Nanobody replacements against a DUF306 domain

Target, a DUF306 domain-containing protein: MKTIIFVMLFSVSALTACNMRKHDQSAQKLTGQWELNYITGPRIAFNGLYPNAKPIINFKENPEEINGNTSCNGFSCKLTIDGNKMTIAEPGPMTMRYCEGGGEKVFLDMLKKVNAYEVKENTLTMLQGDLPLMRFTKK

Starting nanobody: QVQLQESGGGLVQAGGSLRLSCAASGSIGDIYEYGWYRQAPGKQREFVAISWDDYDYYAGSVKGRFTISRDNAKNTVYLQMNSLEPEDTAVYYCNVEDDDGDYWGQGTQVTVSA

In silico complex, binder last:
């Protein structure tokens, strides 16, 4: 829709069409289920944070929300995507089952820092500026 | 037990180059997840370069000047630092991670004189 409008301004601009295509391509690559396999921050090895289950994020087509599991509890967050920019809101109210090891808090705290992403093949990287915060593998 | 030892730091004039090495010893497998961080006096530690399965990420201030690499035959990771600037002066730390641990070196001083 917007791409057609930008293309209709093409007697004037090809840049709009390229931008819209890049945006669509990037967001479409997010669709699916992603399992965390790296998280920066605490000086505890990944397997120490997530000894049993690993955090999982699900993206729907044209996502305005993500859902998944923190390794312990299910969660949902509002999602905003603009090109390679990504913002994940605080989760809504959720049941707080006690979870040993602190992996859930580390994961949720890290989601709040995310402001960008990239997808290369089956790897999703969530970033804060240039700093990679989390890496996921597509399931 | 895995231990990391950095080397290759020192004093260099602006515009010069250094190569930092970080040798891993002990029970460690091949290195695929590693990075370099730095801390200048009175500042927080900041990331310099990170490699995850040969996807390399650099801080904006060092892109194009620094290159991260590894040699698994020697269990060693490197940071090639070119076109050094006085603002690169810091203690540099290597980090290596595997499935069982997150390991850090003790640091090596890099001083860049104007």

The target site spans Asn37 to Asn47, running from strand through loop into helix, and a mostly strand surface between Glu118 and Arg135. All structures and binding outcomes here are computed, not measured. Numbering is sequential along each chain, not by an antibody scheme. Replacements are in the nanobody, and the residues they touch are the target's. Each variant is compared with the reference, the best design so far.

What does p.Trp52Phe/p.Asp99Gly/p.Asp100Tyr do? It shrinks a CDR2 ring and removes two CDR3 charges. The starting design has no reliable placement, so its contacts are unknown.

Prediction: This is a poorer predicted binder. It also lacks a reliable placement, leaving no contacts to explain why.

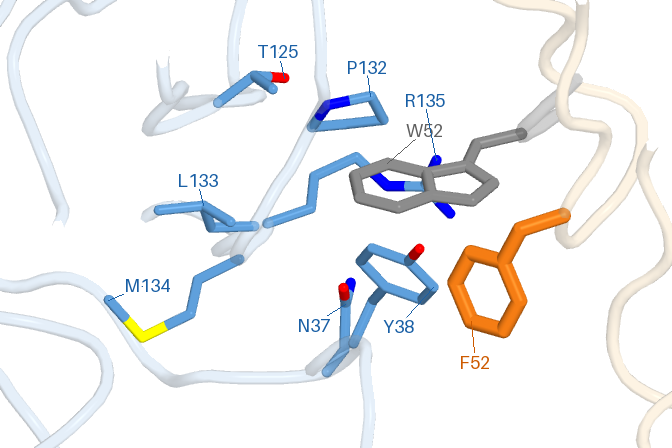
Position 52 in p.Trp52Phe near target Tyr38, Pro132 and Arg135, with the old side chain gray, the new orange and target residues blue. In every panel, a dashed line is a polar contact in that particular model; only those that persist from model to model count as bonds in the text.

How does p.Tyr57Ser/p.Glu97Tyr/p.Asp102Glu fare? It removes a CDR2 ring, adds one to CDR3 and lengthens an acid, all at positions without known partners.

Prediction: Again the result is a poorer predicted binder, with docking too uncertain to interpret.

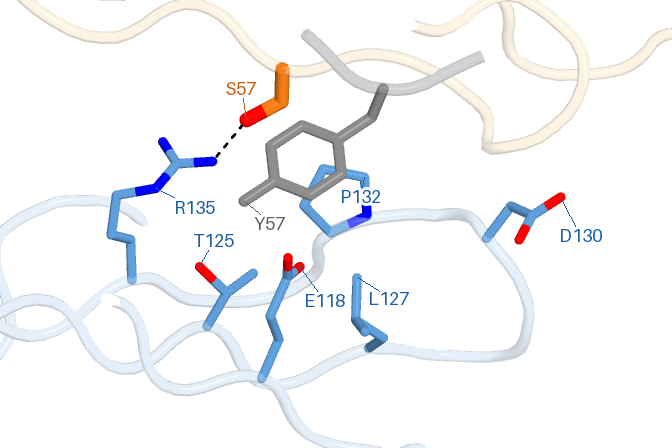
The p.Tyr57Ser replacement near target Glu118, Thr125 and Arg135.

What about p.Trp52Phe/p.Tyr57Ala/p.Asp100Met, which trims two aromatics and swaps an acid for a hydrophobic chain, again without known contacts?

Prediction: The variant is a poorer predicted binder and remains unplaced, so the cause is unclear.

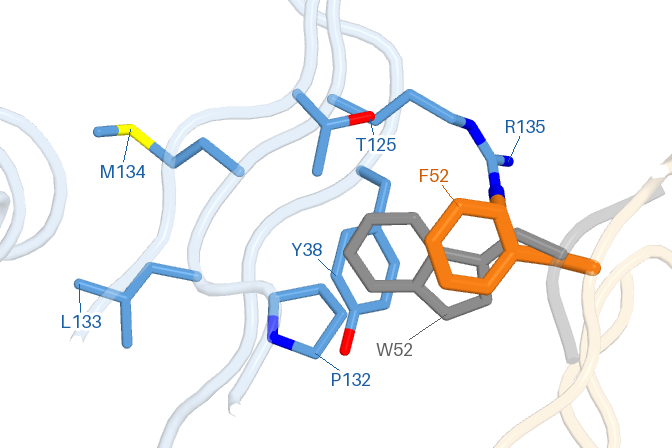
The p.Trp52Phe replacement near target Tyr38, Pro132 and Met134.

What happens with p.Tyr55Val alone? Tyr55, in CDR2, has no established partner.

Prediction: A better predicted binder results and becomes the reference. The nanobody now has a credible position, with Val55 just grazing Lys120. So little contact suggests that removing the bulky ring matters more than anything valine adds.

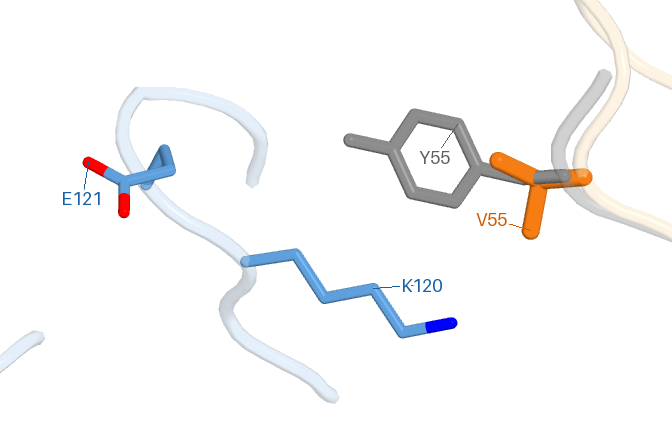
The p.Tyr55Val replacement near target Lys120 and Glu121.

What does p.Trp52Phe do by itself? Trp52 rests against Tyr38, Pro132, Met134 and Arg135.

Prediction: Predicted binding is about unchanged, and the reference stays. Phe52 keeps these partners except Met134, so the smaller ring seems sufficient. Elsewhere, nanobody Glu97 loses a hydrogen bond to Tyr38 and nanobody Phe47 leaves Pro132, while a like-charge approach between nanobody Arg45 and target Arg43 disappears.

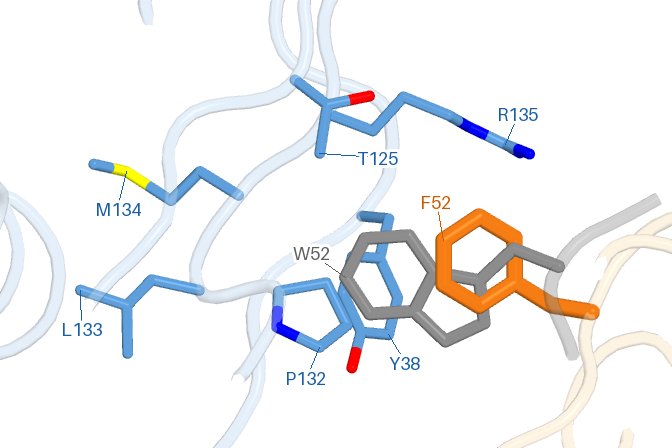
The p.Trp52Phe replacement beside target Tyr38, Pro132, Met134 and Arg135.

How does p.Asp99Gly/p.Asp100Tyr/p.Asp102Lys compare? These CDR3 acids only skim the target: Asp99 at Ala45, Phe46 and Asn47, Asp100 at Ala45, and Asp102 at Pro42 and Arg43.

Prediction: This is a far better predicted binder, and all three replacements carry forward. Lys102 hydrogen-bonds to the Pro42 backbone and lies against Pro42, Arg43 and Ala45, while Gly99 and Tyr100 touch lightly. In CDR2, Trp52 gains Ile39 and Thr40 and Val55 meets Arg135, though Asp53 loses its salt bridge to Arg135. Lysine may suit the loop because its amine can reach a backbone carbonyl, which a carboxylate would repel, but its contribution is not isolated.

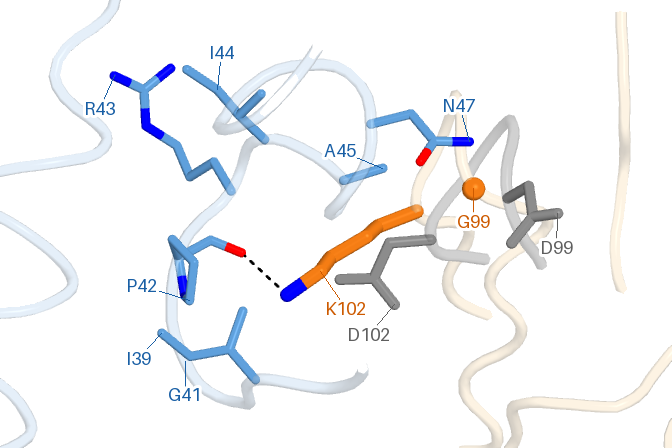
The p.Asp102Lys and p.Asp99Gly replacements along target Pro42, Arg43, Ala45 and Asn47.

What follows from p.Trp52Phe/p.Val55Thr/p.Gly99Glu? Trp52 contacts Tyr38 to Thr40, Pro132, Met134 and Arg135; Val55 leans on Arg135; Gly99 brushes Ala45, Asn47 and Gly48.

Prediction: The combination is a far poorer predicted binder. Phe52 retains only Tyr38 and Arg135, and although Thr55 hydrogen-bonds to Arg135, nanobody Tyr57 stops doing so. Glu99 hardly reaches Asn47. Since Phe52 was neutral earlier, suspicion falls more on the other two.

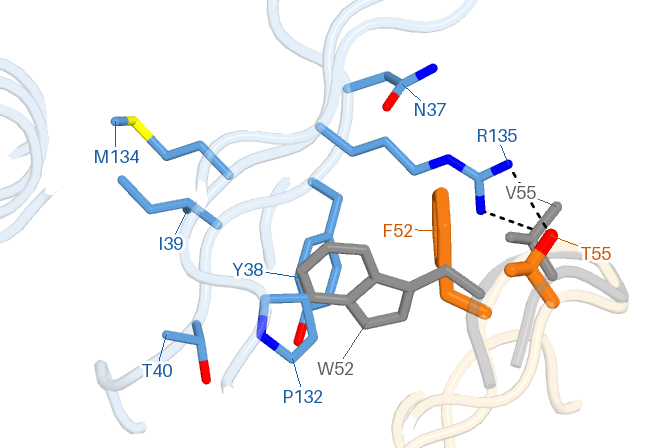
The p.Trp52Phe and p.Val55Thr replacements near target Tyr38, Pro132 and Arg135.

What is the effect of p.Tyr57Thr/p.Ala59Leu/p.Tyr100Asn? Tyr57 hydrogen-bonds to Thr125 and Arg135 and covers Pro132. Ala59 lightly touches Asp130, as Tyr100 does Ala45.

Prediction: Credible docking is lost in a far poorer predicted binder. Tyr57 is the likeliest cause, since threonine cannot match its reach or flat ring.

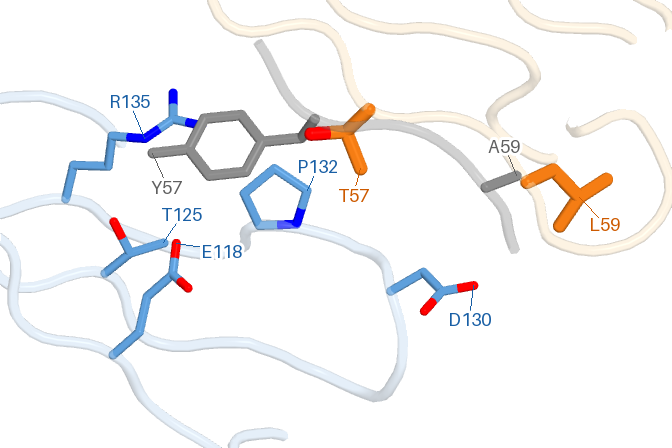
The p.Tyr57Thr and p.Ala59Leu replacements near target Thr125, Asp130, Pro132 and Arg135.

Where does p.Tyr58Arg/p.Gly101Thr/p.Lys102Arg lead? Tyr58 grazes Asp130, Gly101 grazes Ala45, and Lys102 holds the Pro42 backbone.

Prediction: It gives a far poorer predicted binder. Arg58 forms no salt bridge with Asp130, and Thr101 makes only slight contact. Arg102 lies on Arg43, bonding backbone to backbone, but loses Pro42. Despite new hydrogen bonds elsewhere, nanobody Trp52 leaves Ile39 and Thr40. Positive charge at 102 may not be enough.

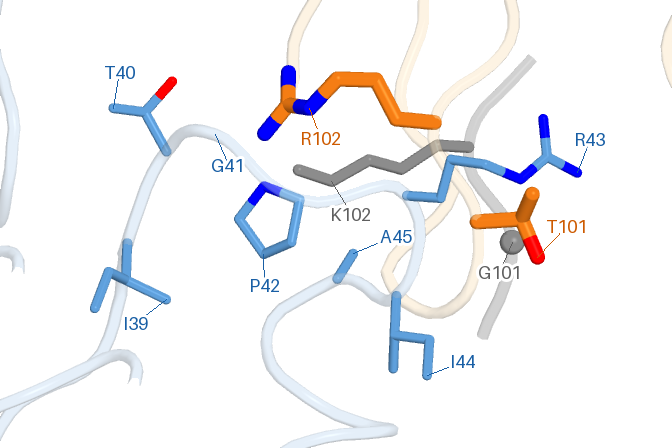
The p.Lys102Arg and p.Gly101Thr replacements beside target Pro42, Arg43 and Ala45.

How does CDR2 take p.Trp52Tyr/p.Val55Arg/p.Tyr58His? Trp52 spans the Tyr38 and Pro132 patch, Val55 touches Arg135, and Tyr58 skims Asp130.

Prediction: The variant is a far poorer predicted binder with no dependable placement. Arg55 could repel target Arg135, though no contacts confirm this.

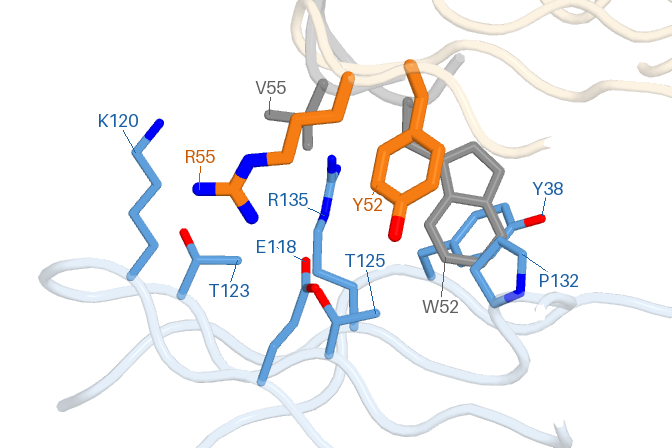
The p.Trp52Tyr and p.Val55Arg replacements near target Tyr38, Lys120 and Arg135.

What does p.Glu33His change? Glu33, in CDR1, sits against Tyr38.

Prediction: This single replacement makes a far poorer predicted binder. His33 still meets Tyr38, but in CDR2 Trp52 loses Ile39, and Val55 and Tyr57 lose Arg135. Nanobody Asp53 gains a salt bridge to Arg135 and Glu97 a hydrogen bond to Tyr38, without compensating. The rigid ring may shift the neighboring loops.

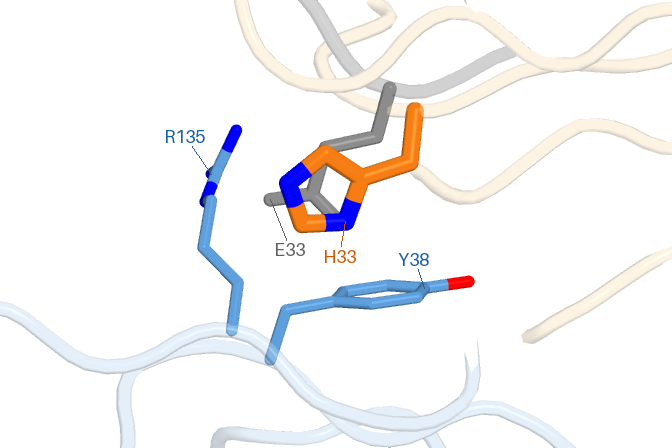
The p.Glu33His replacement beside target Tyr38 and Arg135.

What comes of p.Glu97Gly/p.Gly99Glu/p.Lys102Asp? Glu97 touches Ala45 and hydrogen-bonds to the Phe46 backbone, Gly99 brushes Asn47, and Lys102 bonds to Pro42.

Prediction: A far poorer predicted binder emerges, without reliable docking. Neither glycine nor aspartate is likely to reproduce those side-chain bonds to the target backbone.

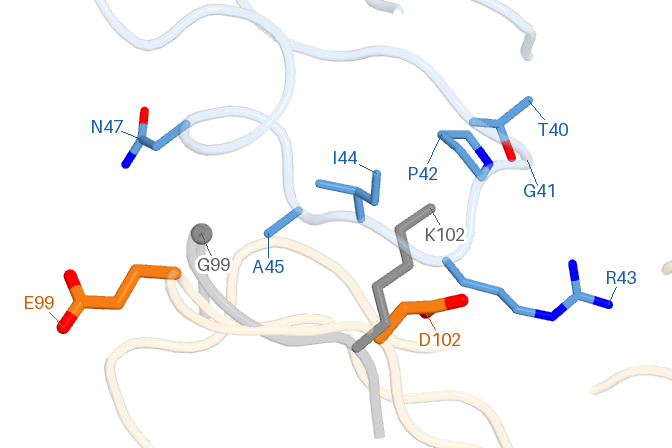
The p.Lys102Asp and p.Gly99Glu replacements near target Pro42, Ala45 and Asn47.

What about p.Glu33Val/p.Trp52Phe/p.Val55Gly? Glu33 contacts Tyr38, Trp52 spreads across Tyr38 to Thr40, Pro132, Met134 and Arg135, and Val55 rests on Arg135.

Prediction: This variant is a better predicted binder and becomes the reference. Val33 keeps Tyr38, Phe52 keeps Tyr38, Pro132 and Arg135, and Gly55 has no lasting contact. Neighbors gain: nanobody Tyr32 reaches Tyr38, Asp54 forms a salt bridge with Arg135, and Tyr57 hydrogen-bonds to Glu118. Smaller side chains may let these settle closer, though no single replacement can be credited.

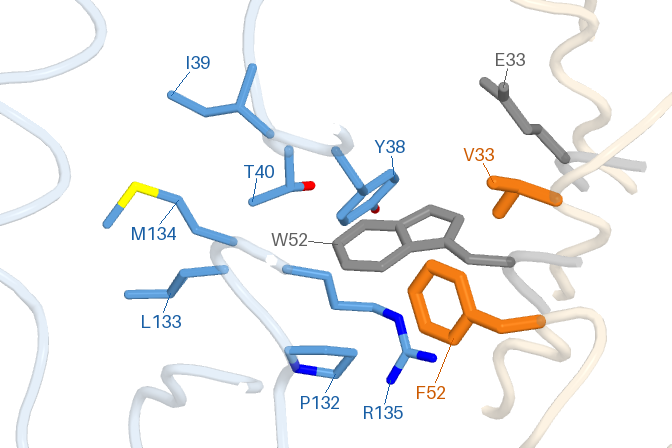
The p.Trp52Phe and p.Glu33Val replacements near target Tyr38, Pro132 and Arg135.

What happens when p.Phe52Trp/p.Gly99Asp/p.Lys102Asp restores three starting residues? Phe52 sits on Tyr38, Pro132 and Arg135, Gly99 hydrogen-bonds to Asn47 through its backbone, and Lys102 bonds to Pro42.

Prediction: The nanobody becomes a far poorer predicted binder and cannot be placed with confidence. Tryptophan served in earlier references, so the CDR3 acids are the likelier cause.

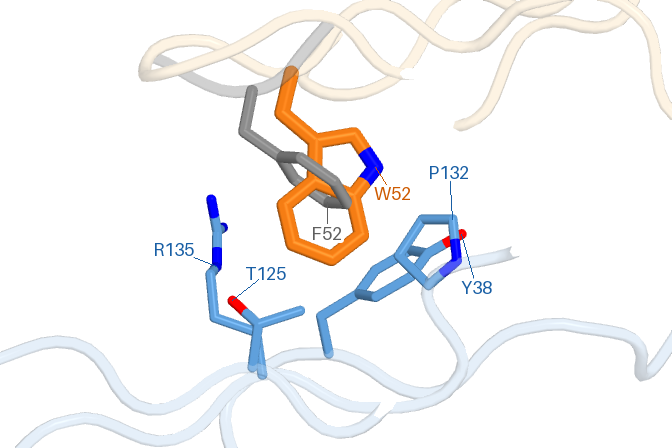
The p.Phe52Trp replacement near target Tyr38, Pro132 and Arg135.

How does p.Ile50Trp/p.Tyr58Asp/p.Gly99Arg fare? Ile50 lies against Pro132, Tyr58 grazes Asp130, and Gly99 bonds to Asn47.

Prediction: It is a far poorer predicted binder. Trp50 adds Tyr38 and Arg135, and nanobody Glu97 gains contacts, but Asp58 has no steady partner and Arg99 loses the Asn47 bonds. Nanobody Tyr32 leaves Tyr38, and framework Phe47 leaves Asp130 and Leu131. The added bulk may displace the surrounding interface.

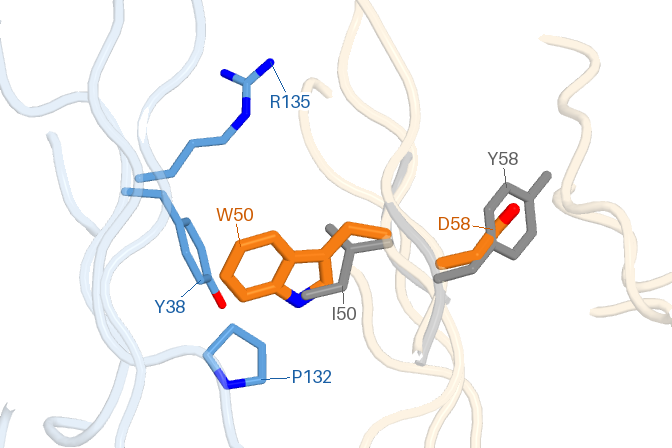
The p.Ile50Trp and p.Tyr58Asp replacements with target Tyr38, Pro132 and Arg135, the old binder laid onto the new pose.

The best design carries p.Glu33Val/p.Trp52Phe/p.Tyr55Gly/p.Asp99Gly/p.Asp100Tyr/p.Asp102Lys. It is a far better predicted binder than the start, with a confidently modelled interface.

Final nanobody: QVQLQESGGGLVQAGGSLRLSCAASGSIGDIYVYGWYRQAPGKQREFVAISFDDGDYYAGSVKGRFTISRDNAKNTVYLQMNSLEPEDTAVYYCNVEDGYGKYWGQGTQVTVSA

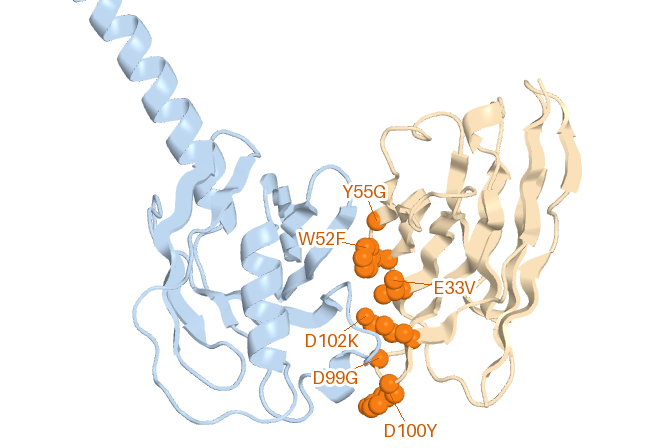
The final complex, target pale blue and nanobody pale orange, with side chains that differ from the start as orange spheres.

What does this target want from a binder? The predictions favor aromatic and compact hydrophobic side chains over target Tyr38 and Pro132, supplied by nanobody Tyr32, Val33, Phe47, Ile50 and Phe52. Nanobody Tyr57 adds a ring and hydrogen bonds to Glu118, Thr125 and Arg135. Acidic Asp54 pairs with target Arg135, and framework Lys63 with target Asp130. In CDR3, they favor glycine at 99 and tyrosine at 100 against target Asn47, with lysine at 102 reaching the Pro42 backbone.

They favor keeping position 55 small and disfavor histidine at 33. Shortening Tyr57, putting acids at 99 or 102, and adding bulk at 50 or 99 also look best avoided, although that evidence comes from combined replacements.